Side-chain replacements in a nanobody against a FaeA/PapI family regulator

The target is a FaeA/PapI family transcriptional regulator from Escherichia: MWKEENTGADICERILLWMVHQRFQYGKIFLRIQNIASAMNMTAREVREYLDILLLSGAVGCTPFSPGASELWFITESVSDFICSGRADECDL

The starting nanobody, numbered sequentially along its chain, is: QVQLVESGGGLVQAGGSLRLSCAASGFTISSDVMAWYRQAPGKEREWVAAINSNGGDARYADSVKGRFTISRDNAKNTVYLQMNSLKPEDTAVYYCNVFRFEGFLSGDEYWGQGTQVTVSA

Computed backbone of the complex, before any changes:
């Protein structure tokens, strides 16, 4: 078994940290997939894979905006509690 | 040491079914997101499916949705991929993958060595 650089885990971490930054630096709780994709220099299709993985890990959630509309993605309370509990430094990216 | 071993691949006719297994050793998978990927010759590796730690939720690539089912048996430390209605386009080496997150912001990813699936017309 092997471990590769620039893995899916690295991409997931970058997405999550960017979302954390949006939440705590700018107060943006709900994020459209198009904005996440743009920030990662990826297409929405590409970033969806990693958002689904993050969702399955419990790090993010997703709500329908409306039937047929883009989904809204957010960090879970578990992540926000983890980031803010007992940390001496801020949510620095 | 952490090890993932895939099995269950083989040659099957289009329309047929196969069930892949991925046995983990050196760690327990009960807290991890497990996934399957595949890579056809000359193509980039693509995600197929993933499942959360208790098996309560799963996600699929559009190309396999409705035909493939990911599942897990944490007591056996094993994840499965049931592949139905197979097409020649499903021909690939299938890889088991574990996403191990520590504190949400740090994650490791480990891969098996793969099992060949060949679907003949």
């Amino acid at each position: 078994m092997w471990k590769e650089e620039n893995t899916g885990a690295d991409i997931c971490e970058r997405i999550l940290l960017w979302m954390v930054h949006q939440r705590f630096q700018y107060g943006k709780i709900f994020l459209r997939i198009q904005n996440i994709a743009s920030a990662m220099n990826m297409t929405a299709r590409e970033v969806r894979e990693y958002l689904d993985i993050l969702l399955l890990s419990g790090a993010v959630g997703c709500t329908p905006f409306s039937p047929g509309a883009s989904e809204l993605w957010f960090i879970t309370e578990s992540v926000s509690d983890f980031i803010c509990s007992g940390r001496a430094d801020e949510c620095d990216l | 040491q952490v090890q993932l071993v895939e099995s269950g691949g083989g040659l099957v006719q289009a329309g047929g079914s196969l069930r892949l297994s991925c046995a983990a050793s050196g760690f327990t998978i009960s807290s991890d997101v497990m996934a399957w990927y595949r890579q056809a010759p000359g193509k980039e590796r693509e995600w197929v499916a993933a499942i959360n730690s208790n098996g309560g939720d799963a996600r699929y690539a559009d190309s396999v949705k409705g035909r493939f089912t990911i599942s897990r048996d944490n007591a056996k430390n094993t994840v499965y991929l049931q592949m139905n209605s197979l097409k020649p386009e499903d021909t690939a080496v299938y890889y088991c993958n574990v996403f191990r997150f520590e504190g949400f912001l740090s994650g490791d990813e480990y891969w098996g060595q793969g099992t060949q699936v060949t679907v003949s017309a």

All structures and binding changes here are computational predictions, not experimental observations.

Round 1 makes the replacement p.Phe101Ala in the nanobody's CDR3, where the ring rests against target Cys12, Ile53 and Ser57. By the model, the variant is far less likely to bind than its parent, the best design so far. No reliable pose emerges, probably because a methyl group cannot fill the ring's space.

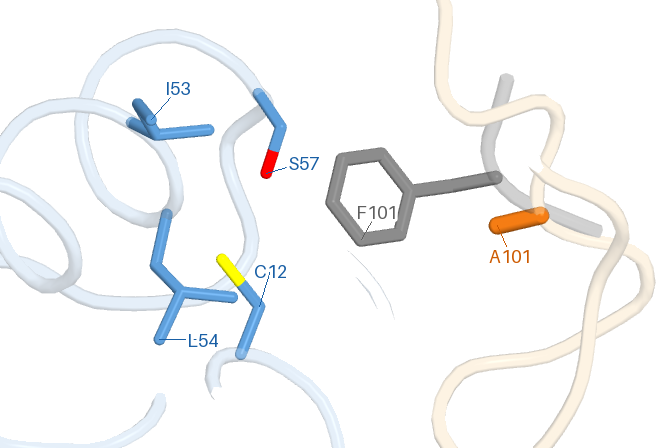
The p.Phe101Ala site, with the old side chain gray, the new one orange, and target Cys12, Ile53, Leu54 and Ser57 blue. The close-ups each come from a single predicted structure, whose polar contacts are dashed; the text counts only contacts that most of the models share.

Round 2 tries p.Arg59Leu in CDR2. The arginine lies along target Asp52, Leu55 and Leu56 and forms a salt bridge with Asp52. Predicted binding becomes much less likely, and the model cannot place the nanobody with confidence. Leucine keeps some hydrocarbon surface but presumably lacks the necessary reach and charge.

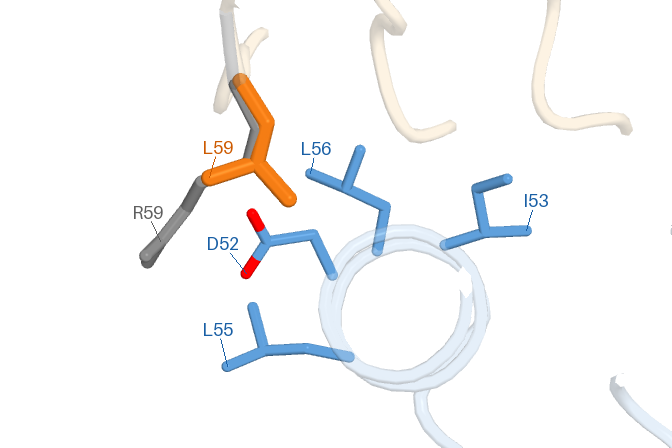
The p.Arg59Leu variant overlaid on the parent's pose, near target Asp52, Leu55 and Leu56.

In round 3, p.Glu109Ile replaces a CDR3 glutamate that touches target Gly8 and hydrogen-bonds to the backbone of Gly8 and Ala9. The model rates this variant less likely to bind. Isoleucine touches both residues, but its side chain cannot hydrogen-bond, which probably explains the loss.

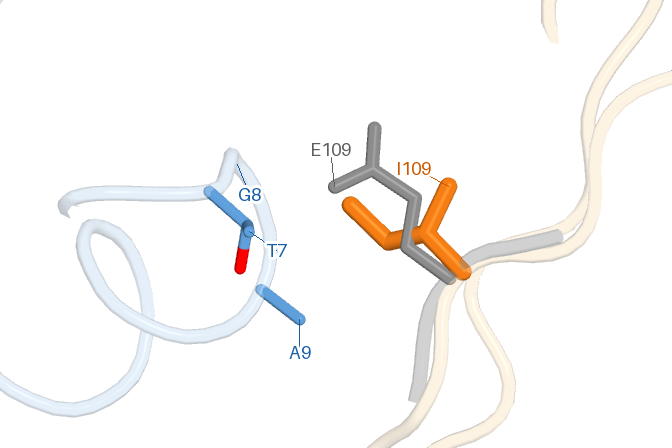
Position 109 in p.Glu109Ile, beside target Thr7, Gly8 and Ala9.

Round 4 brings p.Leu105Thr to CDR3, where the leucine contacts target Leu16 and Leu17. Binding is less likely, by the model. Threonine meets target Glu13 instead, and seems too short and polar for the leucine patch.

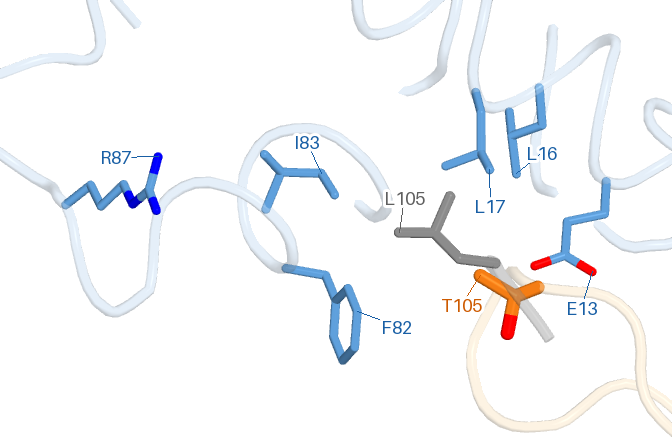
The p.Leu105Thr site with target Glu13, Leu16 and Leu17.

Round 5 tests p.Phe104Leu, at a CDR3 ring nestled among target Ala59, Ser78, Val79 and Phe82. The variant is predicted to be far less likely to bind. It has no dependable pose, suggesting that this site needs a broad, flat ring as well as hydrophobicity.

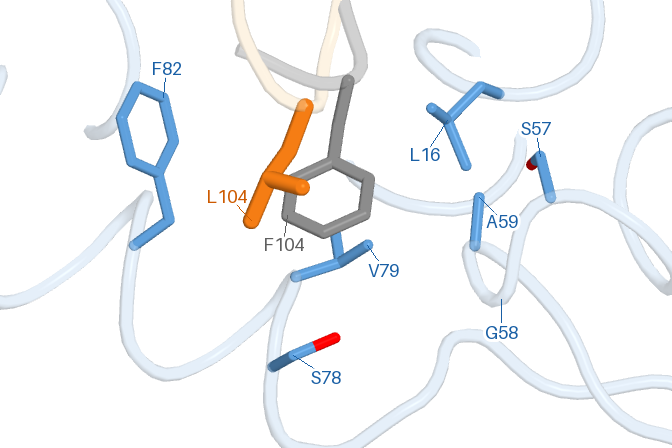
The p.Phe104Leu replacement among target Ala59, Ser78, Val79 and Phe82.

In round 6, p.Val33Ala trims a CDR1 valine that sits against target Leu56 and Ser57. The modelled chance of binding drops sharply. The placement becomes uncertain, so the valine's methyl groups probably complete a snug fit.

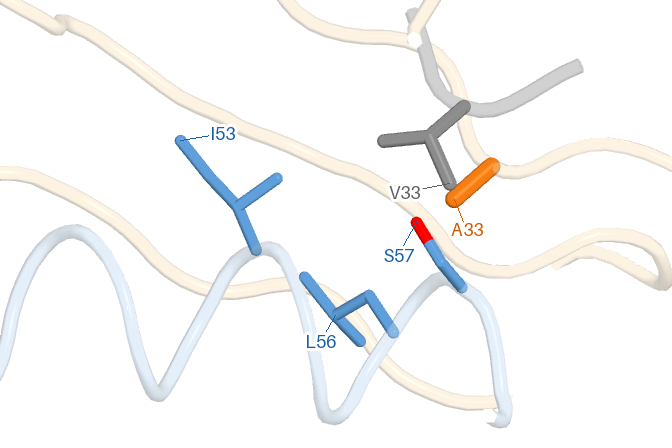
The p.Val33Ala site facing target Ile53, Leu56 and Ser57.

Round 7 introduces p.Gly107Pro at a CDR3 glycine that only grazes target Ala9. By the model, binding is about as likely as before, and the parent stays. Proline leans on Ala9 and the nanobody's Ser106 backbone gains a hydrogen bond to target Glu13, but its Phe101 loses target Cys12. These changes may cancel.

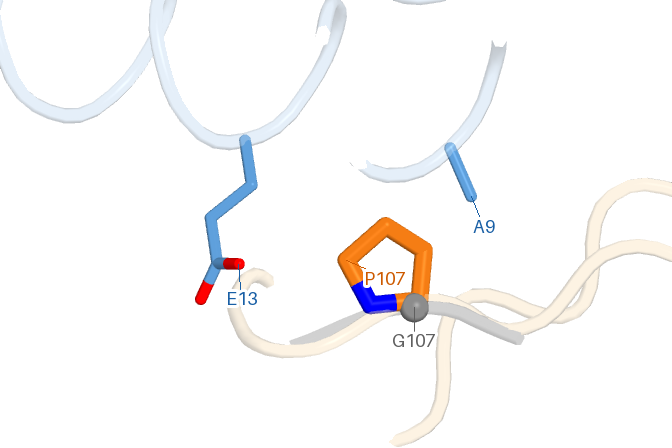
The p.Gly107Pro replacement near target Ala9 and Glu13.

Round 8 makes p.Arg59Gln, at the arginine that pairs with target Asp52 and lines Leu55 and Leu56. This variant is far less likely to bind, by the model. No convincing complex forms. Like leucine, glutamine is shorter and uncharged, so polarity alone appears insufficient.

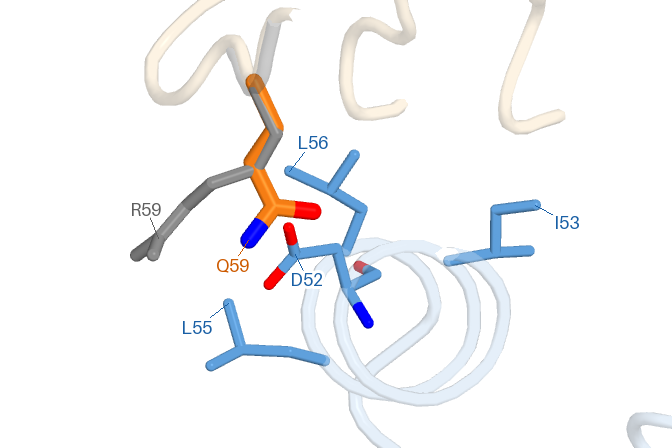
The p.Arg59Gln variant superimposed on the parent's pose, with target Asp52, Leu55 and Leu56.

Round 9 tries p.Ala50Leu in CDR2, where alanine just brushes target Leu56. The model finds binding less likely. Leucine reaches target Asp52 and Ile53, while the nanobody's Asp57 loses contact with Leu56, so the added bulk may disturb neighbouring packing.

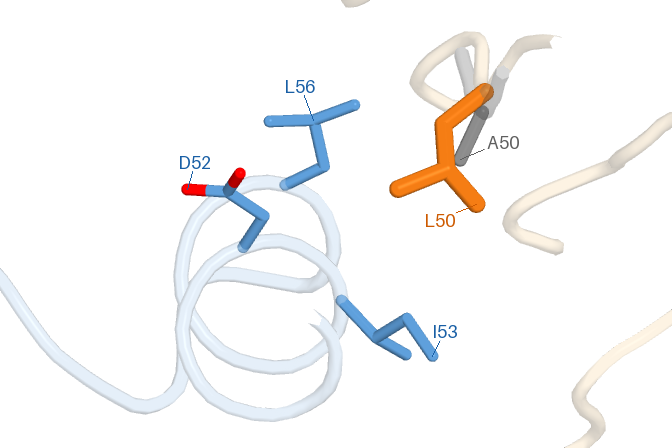
The p.Ala50Leu site beside target Asp52, Ile53 and Leu56.

In round 10, p.Glu109Gln changes the glutamate that hydrogen-bonds to the backbone of target Gly8 and Ala9. The variant is more likely to bind, by the model, and becomes the parent. Glutamine keeps the bond to Gly8, and the nanobody's framework Trp111 gains a backbone-to-backbone hydrogen bond with target Trp2 and a hydrogen bond to Glu4. Removing a negative charge near target Glu4 and Glu5 may help this stretch settle against the nanobody.

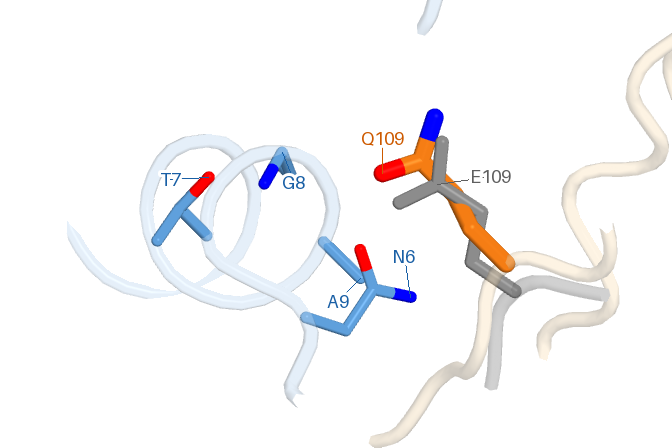
The p.Glu109Gln replacement next to target Asn6, Thr7, Gly8 and Ala9.

Round 11 tests p.Leu105Phe, at the leucine resting on target Leu16 and Leu17. The model makes binding more likely, and the replacement is carried forward. The ring retains those partners and adds target Val20, Phe82 and Ile83. Taken with the threonine result, this suggests a roomy hydrophobic surface that leucine only partly covers.

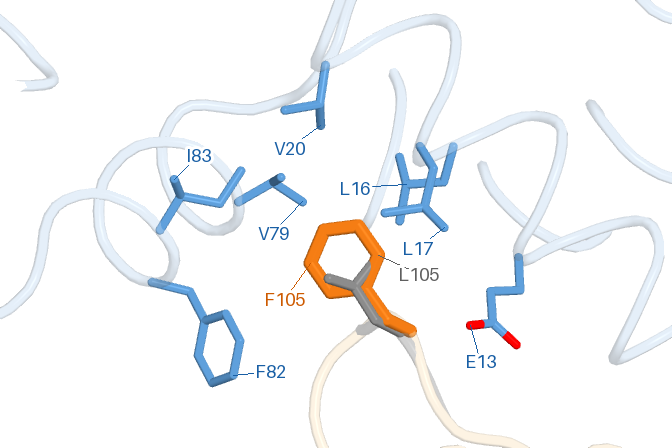
The p.Leu105Phe site among target Leu16, Leu17, Val20, Phe82 and Ile83.

Round 12 makes p.Glu102Arg at a CDR3 position with no lasting target contact. The predicted likelihood of binding is essentially unchanged, so the parent is kept. Arginine finds no steady partner either, which is probably why reversing the charge matters so little.

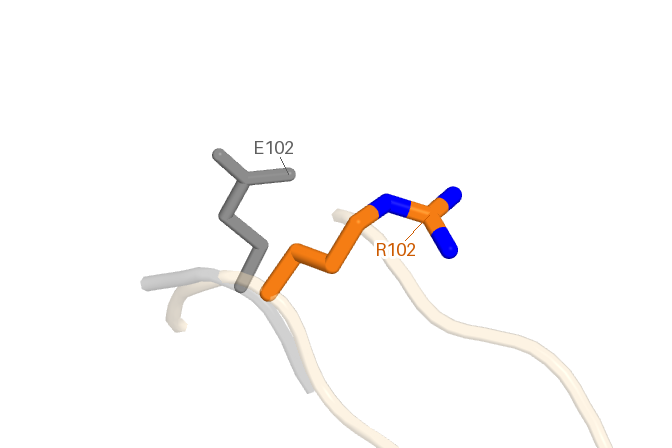
The p.Glu102Arg site, with no target residue close enough to draw.

In round 13, p.Gln109Arg replaces the glutamine bonded to the backbone of target Gly8. Binding becomes less likely, by the model. Arginine touches target Glu4 and Gly8, and its backbone hydrogen-bonds to that of Glu4, but the bond to Gly8 disappears. As with isoleucine, the new contacts apparently cannot make up for it.

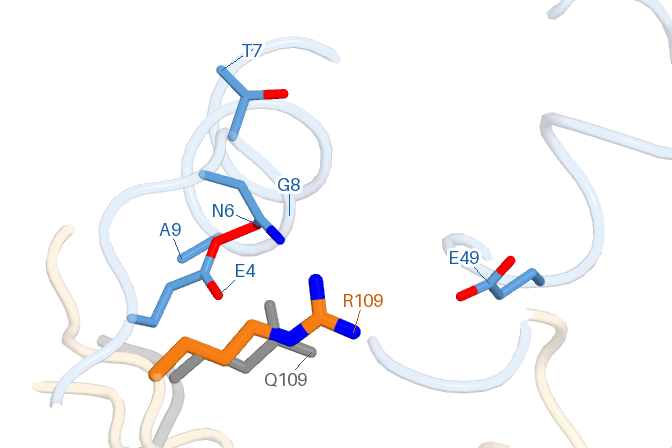
The p.Gln109Arg replacement with target Glu4, Asn6, Gly8 and Ala9.

Round 14 applies p.Arg59Leu to the current parent, whose arginine still bridges to target Asp52 and contacts Leu55 and Leu56. The model again judges binding far less likely. The pose is unreliable, implying that the CDR3 gains cannot compensate for losing this arginine.

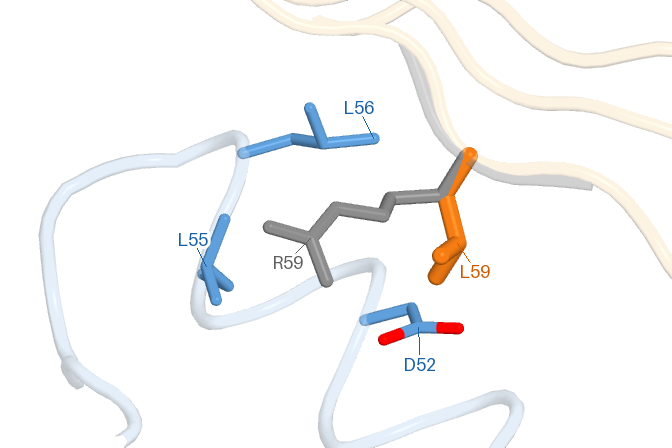
The p.Arg59Leu variant laid over the current parent's pose, by target Asp52, Leu55 and Leu56.

Round 15 tries p.Ala50Val, at the alanine now lightly touching target Ile53 and Leu56. This variant is much less likely to bind, by the model. Valine does contact Leu56, and the contacts do not explain so large a drop. Since leucine also fares poorly, the position may have little spare room.

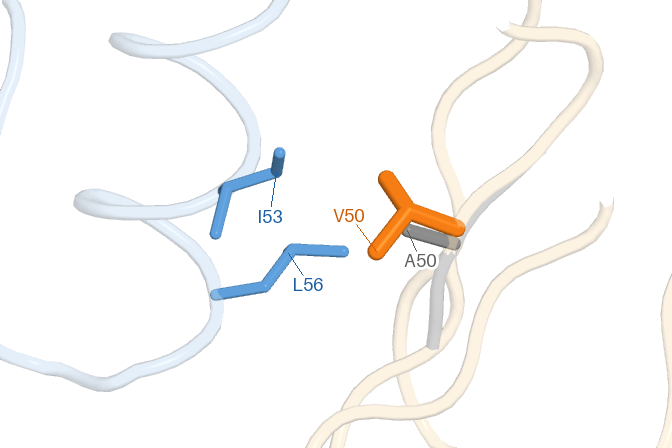
The p.Ala50Val site opposite target Ile53 and Leu56.

In round 16, p.Tyr110Arg replaces a CDR3 tyrosine lying against target Met1. Predicted binding is more likely, and this variant becomes the parent. Arginine makes no persistent contact, but the nanobody's Gln109 now touches target Asn6 and Ala9 and forms a backbone hydrogen bond to Asn6. The benefit looks indirect, perhaps because releasing Met1 lets the target's N-terminal segment rearrange.

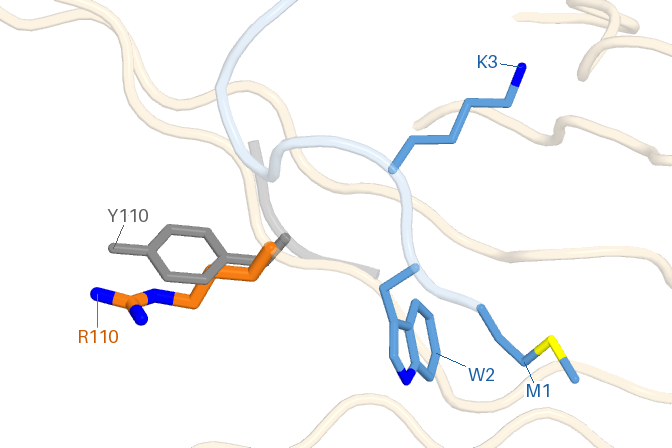
The p.Tyr110Arg replacement near target Met1, Trp2 and Lys3.

Round 17 introduces p.Asn52Tyr in CDR2, where asparagine sits against target Leu56. By the model, the chance of binding falls a long way. No trustworthy pose results, possibly because the ring is too large to fit against this helix.

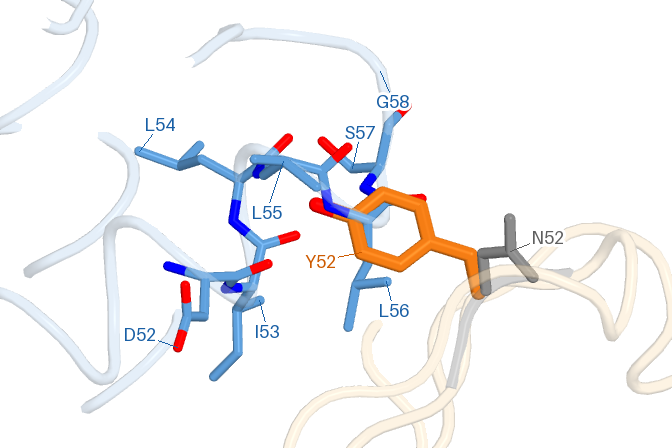
The p.Asn52Tyr variant overlaid on the parent's pose, beside target Leu55, Leu56 and Ser57.

Round 18 tests p.Gly107Ala, at the glycine that now skims target Asn6 and Ala9. The model sees binding as about equally likely, and the parent stands. Alanine contacts Ala9 and hydrogen-bonds through its backbone to Asn6, while the nanobody's Phe99 loses target Ala9 and its Trp111 loses packing against target Trp2. As with proline, gains and losses seem to balance.

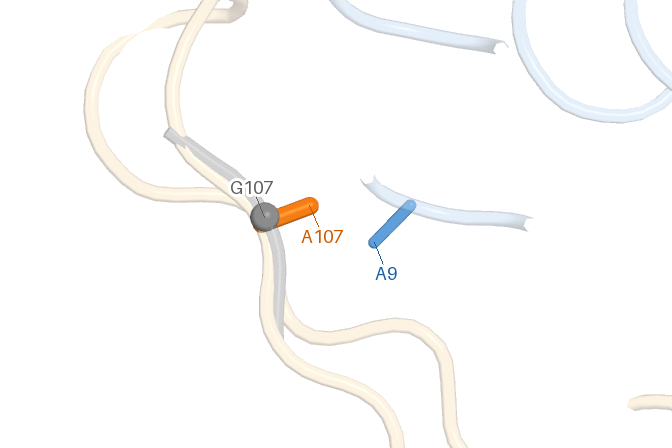
The p.Gly107Ala site next to target Ala9.

Round 19 makes p.Gln109Asn. The glutamine here contacts target Asn6, Gly8 and Ala9, hydrogen-bonding through its own backbone to Asn6 and through its side chain to the backbone of Gly8 and Ala9. The variant is far less likely to bind, by the model. Its placement is uncertain. Asparagine offers the same amide on a chain one carbon shorter, so reach probably matters.

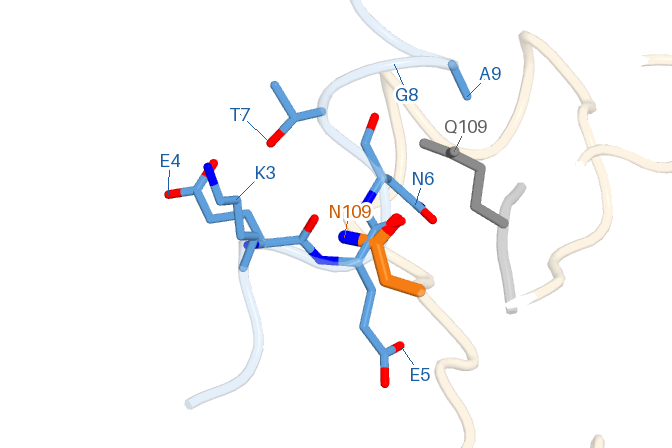
The p.Gln109Asn variant superimposed on the parent's pose, with target Asn6, Thr7, Gly8 and Ala9.

The best design overall comes from round 16 and carries p.Leu105Phe, p.Glu109Gln and p.Tyr110Arg. By the model, it is far more likely to bind than the starting nanobody, and its interface is predicted with confidence.

Its sequence is: QVQLVESGGGLVQAGGSLRLSCAASGFTISSDVMAWYRQAPGKEREWVAAINSNGGDARYADSVKGRFTISRDNAKNTVYLQMNSLKPEDTAVYYCNVFRFEGFFSGDQRWGQGTQVTVSA

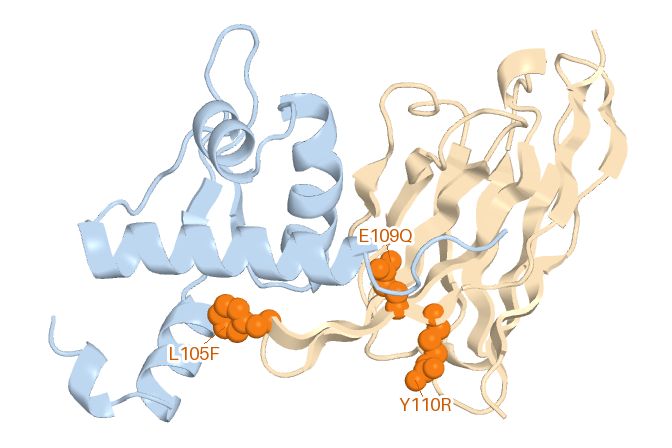
The whole final complex, with the target pale blue, the nanobody pale orange, and side chains that differ from the start as orange spheres.

For this target, the predictions favor aromatic rings in CDR3: Phe101 against target Cys12, Ile53 and Ser57, Phe104 against target Ala59, Ser78, Val79 and Phe82, and Phe105 across the patch running from target Leu16 to Ile83. Along the helix bearing target Asp52 and Leu56, they favor the nanobody's long Arg59, although its salt bridge is not seen in the final model, together with the compact Val33, Ala50 and Asn52. Nanobody position 109 does best with glutamine, which is neutral and long enough to hydrogen-bond to the backbone of target Gly8 and Ala9. Beside it, arginine is preferred to tyrosine at 110, apparently indirectly, while positions 102 and 107 tolerate the replacements tried. The nanobody's Tyr37, Trp47, Phe99 and Trp111 also contribute contacts but are untested.

The predictions argue against shrinking nanobody residues 33, 101, 104 or 105, enlarging 50 or 52, replacing Arg59 with a shorter neutral residue, or giving up the side-chain hydrogen bonding at 109.